# Mutating a minibinder against an Akkermansia 5'-3' exonuclease

The target was a 5'-3' exonuclease from Akkermansia, possibly a single domain of it.

Target sequence: MTESTPKRLFILDGMALAYRAHFAFFSNPIRNSKGVNTSAVYGFANTLLSILEQEHPTHIAACFDTSAPTARHKLYPEYKANRESMPEELSVQIPIIFSLLEAMNIPILRYEGYEADDTIGTLARIADDTKEFHTYMVSQDKDLGQLISPSCYLWRPGKRGNDHEVIDLEKLKEQWGIERRTR

Starting binder: MSKVFKKKVEEISDLIEDEEDKKELYELVDKLLDIFPPNDDDDDDTKRLEKLILRTVIVKRQWKKRR

Here is the predicted structure of the unmutated complex.
């Protein structure tokens, strides 16, 4: 075992990836033989398999919400009833995504009262504290950019196929510098 | 489930020497068929799902070997 070869942890933002897959097929859903919409499961699987094929992670985990909303409950109770609900056709696919992850022996991390980004940030912090990992947060959510560090990156799936973008700290600073210059 | 799909699963199985690994292959295929049940028809959605199942099996074996 070489000490100069860090471990590669991939943390899947499960909710974000499920939403991405659901809406990517919105106009032409993929249905199974029972007529059930499986577009989110299909797209999630494609992203997962691409990572396993191309990135060769040493460690992988998937983080999901427990659907416990936080600040919005305090402001608008009706908002919870009308706005925070996951689309029903996506909601029924979440347990199916869990079945896929279990079949692949990939751990699912969910904690009551915590959102997925809190769980992602905690796991990334633990990995960073060991000084043994390069960590890749798999998500389109730019708000995860706040967690980017010298050893923690944002891995953004590409549109349709095998393209992806890795945003490291240097790339994040470069983008921020460009925005300042053009003001 | 198409005959082409069944034949491809058997081809993967024939490359496996360890009987426990063969058992794990068929267990995975069964779980994936529950997730993505194919039609008897040879339509585009069935082809996509069968292709995904085969890819998943191959990728899991490769990832298991490299760990």
């Amino acid at each position: 075992m070489t000490e100069s070869t860090p471990k590669r942890l991939f943390i899947l933002d499960g909710m974000a990836l499920a939403y991405r897959a659901h809406f990517a097929f919105f106009s032409n859903p993929i249905r199974n033989s029972k007529g059930v919409n499986t577009s989110a499961v299909y797209g999630f699987a494609n992203t997962l398999l691409s990572i396993l094929e191309q990135e060769h992670p040493t460690h992988i985990a998937a983080c999901f919400d427990t659907s416990a909303p936080t600040a919005r409950h305090k402001l608008y109770p009706e908002y919870k009833a009308n706005r925070e609900s996951m689309p029903e056709e996506l909601s029924v696919q979440i347990p199916i995504i869990f079945s896929l992850l279990e079949a692949m022996n990939i751990p699912i991390l969910r904690y009551e009262g915590y959102e997925a980004d809190d769980t992602i940030g905690t796991l990334a912090r633990i990995a960073d504290d060991t000084k043994e990992f390069h960590t890749y947060m798999v998500s389109q959510d730019k708000d995860l950019g706040q967690l980017i560090s010298p050893s923690c990156y944002l891995w953004r799936p590409g549109k349709r196929g095998n393209d992806h973008e890795v945003i490291d700290l240097e790339k994040l600073k470069e983008q921020w510098g460009i925005e300042r210059r053009t003001r | 489930m198409s005959k082409v799909f069944k034949k491809k699963v058997e081809e993967i199985s024939d490359l496996i020497e360890d009987e426990e690994d063969k058992k794990e292959l068929y267990e995975l295929v069964d779980k994936l068929l529950d997730i993505f049940p194919p039609n008897d028809d040879d339509d585009d959605d069935t082809k996509r799902l069968e292709k995904l199942i085969l890819r998943t099996v191959i990728v899991k074996r490769q990832w298991k070997k490299r760990r």

All structures and binding changes described here were predicted by computer, not measured.

## 1. T56I

Thr56, in the binder's third helix, rested against the target's Leu49 and Met104. It was replaced with isoleucine, which is also β-branched but fully nonpolar. The predicted effect on binding was unfavorable, so the starting sequence remained the working design.

Ile56 met the same target residues and reached no new ones. The contacts did not explain the loss, but greater hydrophobicity alone was evidently not enough.

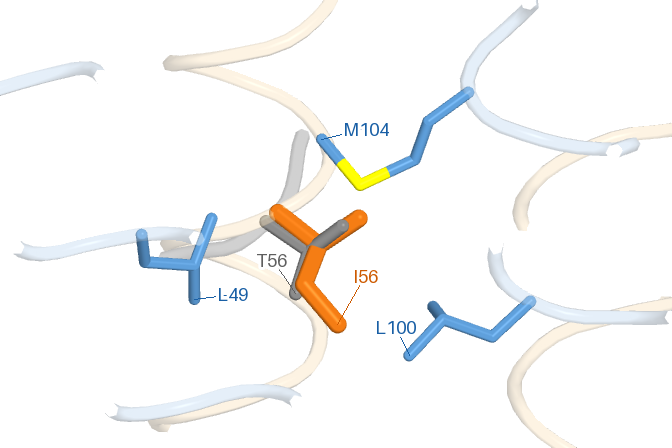
T56I beside the target's Leu49, Leu100 and Met104, with the old side chain in gray, the new one in orange and target residues in blue. Here and below, any dashes link polar atoms that lie close in one sampled model; the text goes by what most predictions agree on, which may be fewer bonds.

## 2. T56M + V59I

This variant enlarged both Thr56 and Val59, which lay one helical turn further along against the target's Leu49, Leu52 and Glu53. Set against the working design, its computed binding was far inferior, and it was dropped.

Met56 reached the target's Leu100, while Ile59 kept valine's partners. However, the binder's Arg55 lost its hydrogen bond to target Ser50, and its Trp63 lost both a backbone hydrogen bond to target Pro57 and contact with Ile106. The combined bulk may have shifted the helix.

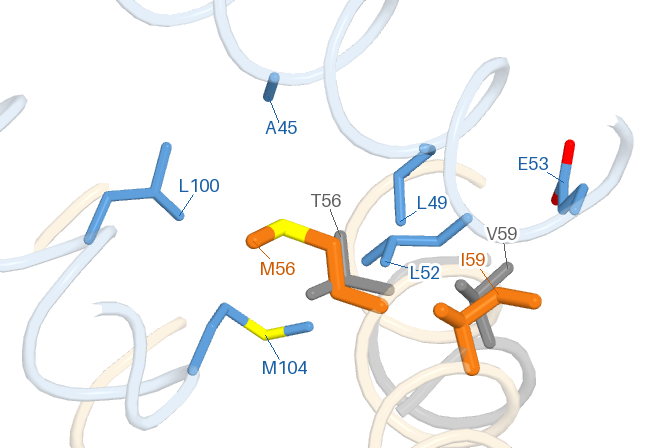
T56M + V59I with the target's Leu49, Leu52, Glu53, Leu100 and Met104.

## 3. R55L

The binder's Arg55 hydrogen-bonded to the target's Asn46 and Ser50, formed a salt bridge with Glu53 and leaned on Leu49. With leucine in its place, the binder was predicted to bind much less avidly, and arginine stayed.

The variant could not be placed reliably on the target. Leucine can supply nonpolar contact but has no charge or side-chain hydrogen-bond donors, so the arginine's polar network was probably an anchor.

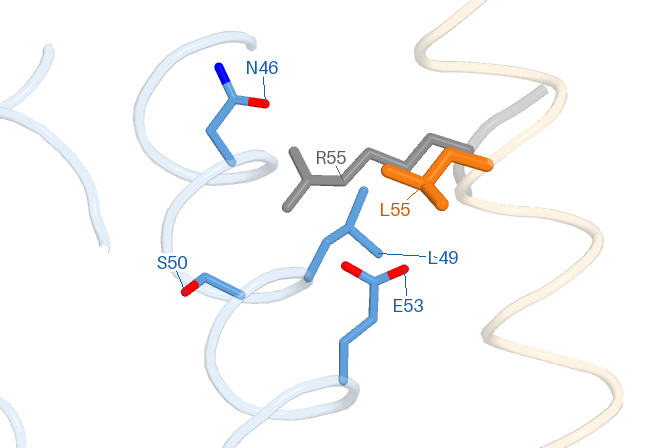
R55L with the target's Asn46, Leu49, Ser50 and Glu53.

## 4. V59T + R67Q

The binder's Val59, lying against target Leu49, Leu52 and Glu53, became threonine, and its terminal Arg67, which grazed target Thr58, became glutamine. The modelled interface grew stronger, and this variant became the working design.

Threonine, similar in shape to valine, kept the same neighbors and added a hydrogen bond to Glu53. Gln67 only brushed the target's Pro57 and Thr58, while the binder's Arg66 settled against target His56. A hydroxyl plausibly suited this boundary between leucines and an acid, although neither mutation was tested alone.

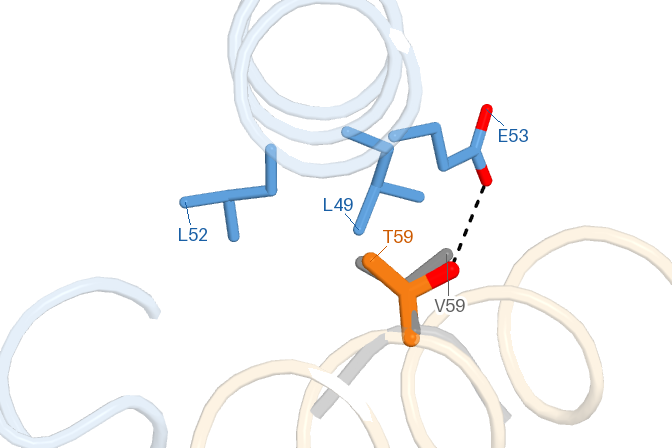
V59T with the target's Leu49, Leu52 and Glu53.

## 5. L49R

The binder's own Leu49, in the third helix, made glancing contact with the target's Ile30, Arg31, Asn32 and Tyr42. When it became arginine, predicted engagement with the target faded, and the mutation was discarded.

Arg49 did form a hydrogen bond to the backbone of target Arg31. That loop also carries Lys34, so bringing more positive charge near it may have cost more than the bond returned.

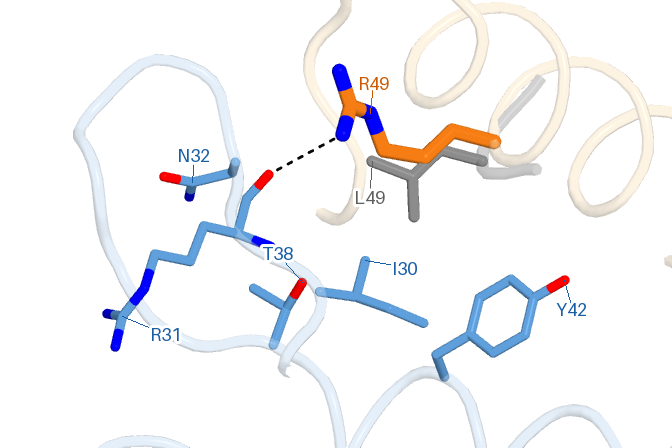
L49R with the target's Ile30, Arg31, Asn32 and Tyr42.

## 6. D45V + L52M

Both mutations fell in the binder's third helix, where Asp45 touched target Ile30 and Leu52 sat against target Tyr42 and Ala45. Their predicted effect on binding was strongly unfavorable, and the pair was not kept.

No dependable bound structure emerged, so there were no new contacts to inspect. This variant alone could not show which mutation was responsible.

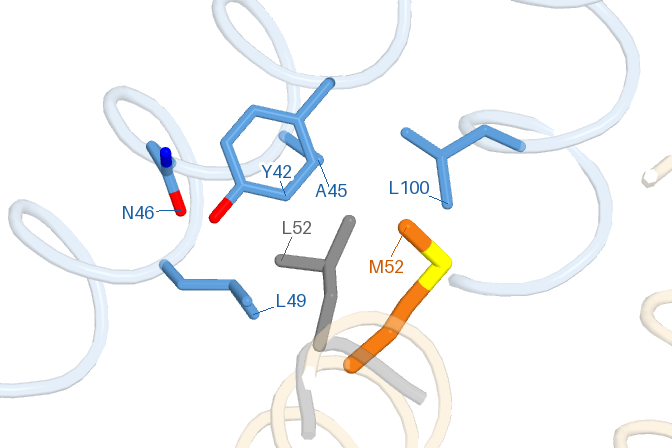
L52M, laid onto the earlier design's pose, with the target's Tyr42, Ala45, Asn46 and Leu49.

## 7. L52M

The binder's Leu52, against target Tyr42 and Ala45, was now changed to methionine by itself. Compared with the working design, computed binding was superior, and Met52 was carried forward.

Methionine kept those contacts and extended to target Asn46. The binder's Arg48 also gained contact with target Ile30, though Trp63 lost its hydrogen bond to target Pro57. A longer, flexible side chain probably fitted this surface better. The result also implicated D45V in the previous loss, perhaps because valine is poorly suited to helices.

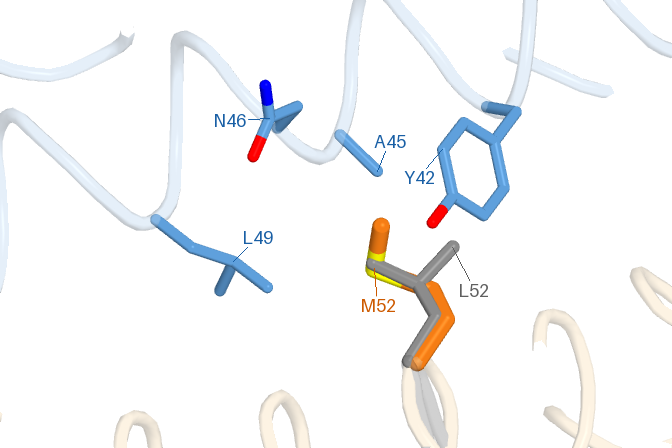
L52M with the target's Tyr42, Ala45, Asn46 and Leu49.

## 8. P38T + T56L

Pro38, in the loop before the binder's third helix, skimmed target Ser33 and became threonine. Thr56, against target Leu49 and Met104, became leucine. The binder was expected to bind less avidly, so the working design stood.

Thr38 still only skimmed Ser33, and Leu56 added contact with target Leu100. Meanwhile, the binder's Arg55 lost its hydrogen bonds to target Asn46 and Ser50, and its Phe36 left target Tyr42. Those losses may have outweighed the new packing.

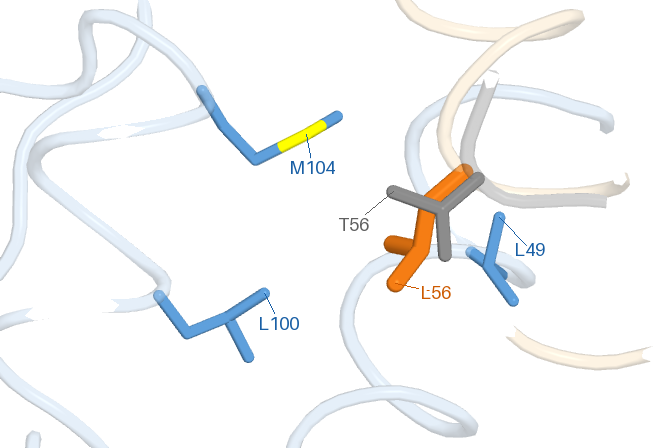
T56L with the target's Leu49, Leu100 and Met104.

## 9. I12L + D45A

Ile12, in the binder's first helix, had no lasting contact with the target, and Asp45 by now only grazed target Ile30 and Arg31. With leucine and alanine in their places, the modelled interface was neither clearly stronger nor weaker. Neither mutation was adopted.

Neither new side chain held a steady contact. The binder's Trp63 regained its hydrogen bond to target Pro57, while its Pro37 lost a backbone-to-backbone bond with target Ser33. Aspartate thus seemed dispensable at position 45, at least when replaced by small, helix-friendly alanine.

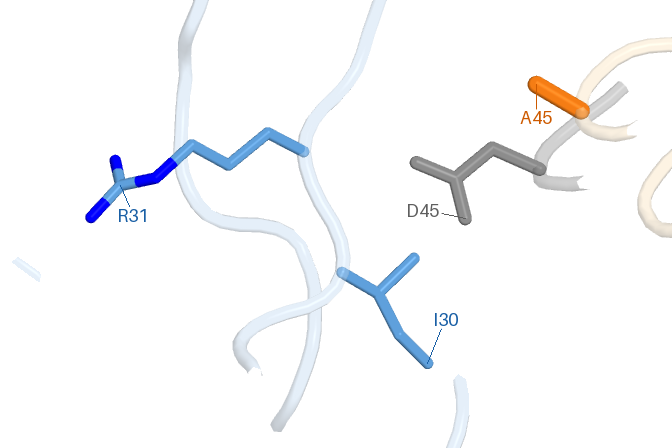
D45A with the target's Ile30 and Arg31.

## 10. T56L

The binder's Thr56, still against target Leu49 and Met104, became leucine with no accompanying mutation. Predicted engagement declined, and the variant was set aside.

Leu56 again reached target Leu100, and the binder's Met52 gained contact with target Leu49. But Arg55 again lost its hydrogen bonds to target Asn46 and Ser50, and Pro37 lost its backbone-to-backbone bond with target Ser33. In this background, the larger side chain seemed to gain packing at the expense of polar contacts.

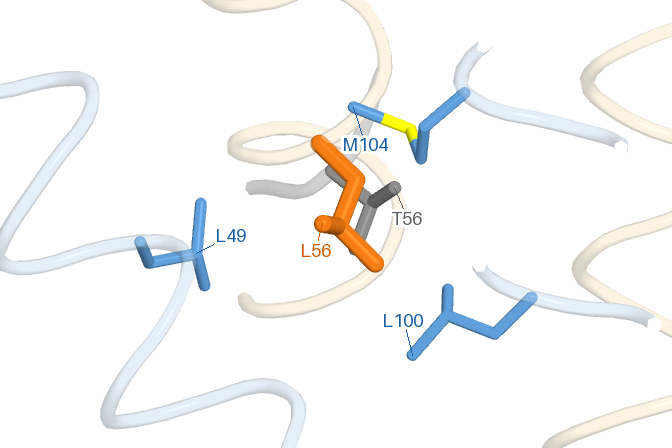
T56L alone, with the target's Leu49, Leu100 and Met104.

## 11. L49D + T56L

The binder's Leu49, now resting on target Asn32, became aspartate, while Thr56, against target Leu49 and Met104, again became leucine. The predicted effect on binding was favorable, and both mutations entered the working design.

Leu56 reached target Leu100 as before, but this time Arg55 kept its bond to target Asn46, losing only the one to Ser50. Asp49 merely brushed target Asn32 and Tyr42. Nearby, the binder's Arg48 gained a hydrogen bond to the backbone of target Arg31, and its Pro37 met target Lys34.

Comparison with T56L alone showed that Asp49 made the difference. Its negative charge may have complemented the basic target loop or helped orient Arg48. L49D was never tested alone, so whether it needed Leu56 remained unknown.

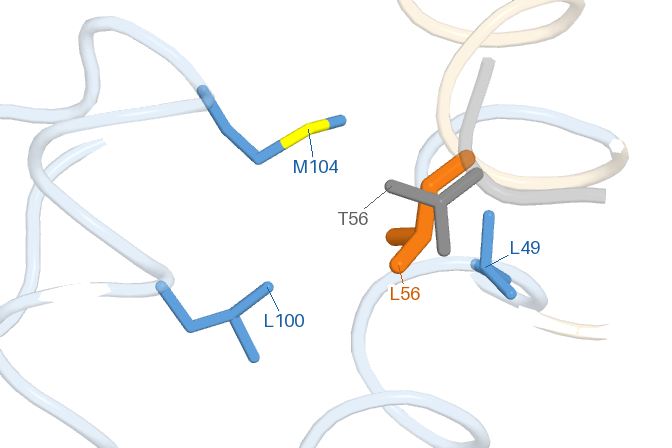
T56L from the L49D + T56L variant, with the target's Leu49, Leu100 and Met104.

## 12. P38T + N39D

In the binder's loop, Pro38 lightly touched target Ser33 and Asn39 lay against it. They became threonine and aspartate. Against the working design, computed binding was far inferior, and both mutations were dropped.

The model found no convincing placement for this variant. Removing proline could have loosened the loop, and the aspartate added charge beside an already acidic stretch of the binder, but the effects could not be separated here.

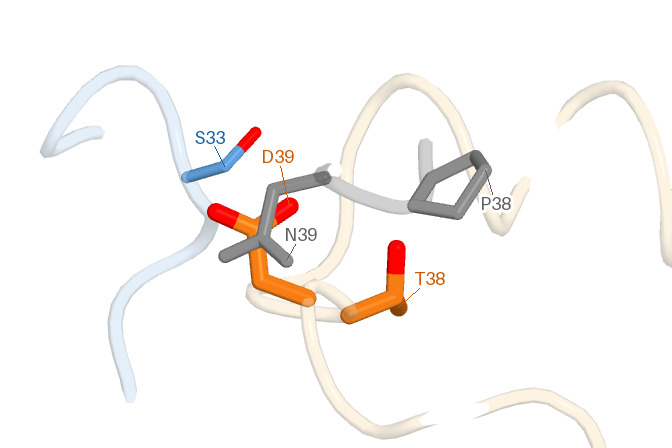
P38T + N39D with the target's Ser33.

## 13. I35L + P37G

Ile35, in the binder's second helix, nestled against the target's Ile96, Ser99 and Leu100. Pro37, in the following loop, touched target Lys34 and hydrogen-bonded through its backbone to Ser33. With leucine and glycine in their places, the binder was predicted to bind far less avidly, and the variant was rejected.

Its bound arrangement was uncertain. Glycine may have made the loop too flexible, or leucine may have fitted the nonpolar patch poorly.

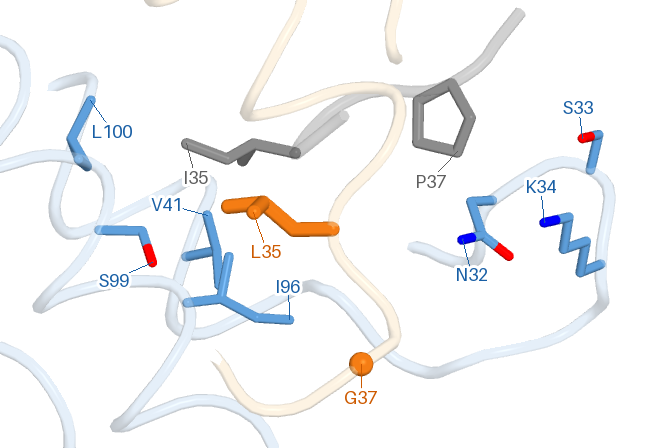
I35L + P37G with the target's Ser33, Lys34, Ile96, Ser99 and Leu100.

## 14. P38T

The binder's Pro38, with its slight contact to target Ser33, was changed to threonine alone. The predicted interface became much weaker, and proline was retained.

No trustworthy complex was obtained. Since the proline hardly contacted the target, it probably served to shape the loop. All variants carrying P38T fared worse, though the milder loss with P38T + T56L suggested that the cost depended on the surrounding sequence.

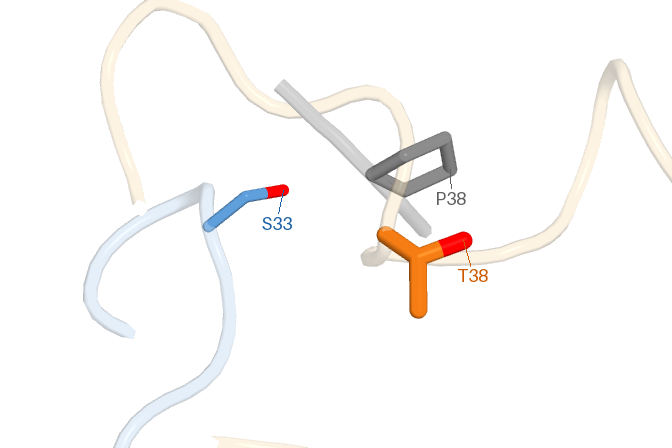
P38T, laid onto the earlier design's pose, with the target's Ser33.

## 15. D49K + L56N

The binder's Asp49, at the edge of target Asn32 and Tyr42, became lysine. Leu56, against target Leu49, Leu100 and Met104, became asparagine. Modelled engagement fell sharply, leaving the working design unchanged.

The variant had no credible docked structure. Lysine put positive charge where arginine had also fared poorly, and asparagine brought an amide into a hydrophobic patch. Either could have contributed.

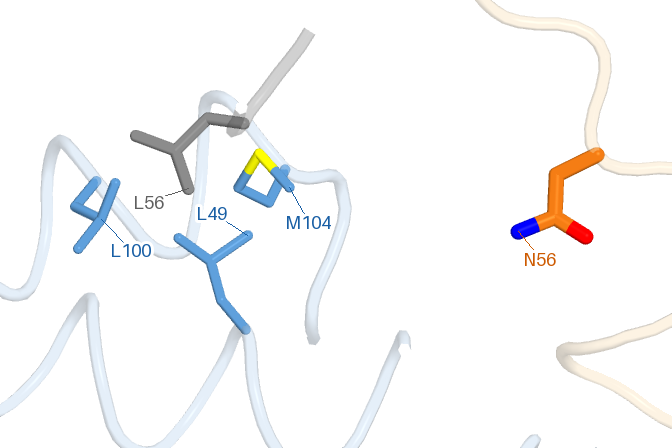
L56N, laid onto the earlier design's pose, with the target's Leu49, Leu100 and Met104.

## The resulting design

The best design came from variant 11 and carried L49D + L52M + T56L + V59T + R67Q. It was predicted to bind far better than the starting binder, with a confidently modelled interface.

Final sequence: MSKVFKKKVEEISDLIEDEEDKKELYELVDKLLDIFPPNDDDDDDTKRDEKMILRLVITKRQWKKRQ

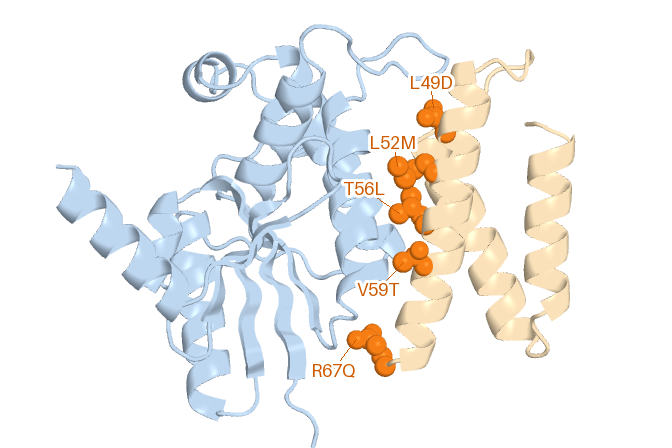
The whole final complex, with the target in pale blue, the binder in pale orange and side chains that differ from the start as orange spheres.

## What the predictions favored

The target's helices offered a largely nonpolar surface, covered by the binder's Ile35, Phe36, Met52, Leu56 and Trp63. The predictions favored flexible methionine at binder position 52, against target Tyr42, Ala45 and Leu49. Leucine at 56, against target Leu49, Leu100 and Met104, was favored only alongside Asp49. Phe36, on target Val41, and Trp63, on target Leu52, Ile60 and Ile106, were never varied.

At the polar rim, the predictions favored arginine at binder position 55, paired with target Asn46 and Glu53. Threonine at 59, adopted together with Gln67, also bonded to Glu53. Near the target loop bearing Arg31, they favored an acid at binder position 49 and an intact proline-containing binder loop.

They argued against removing Arg55 or Pro38, placing positive charge at 49 or valine at 45, and enlarging position 56 on its own. Above all, they favored added packing only where enough of the surrounding polar network survived.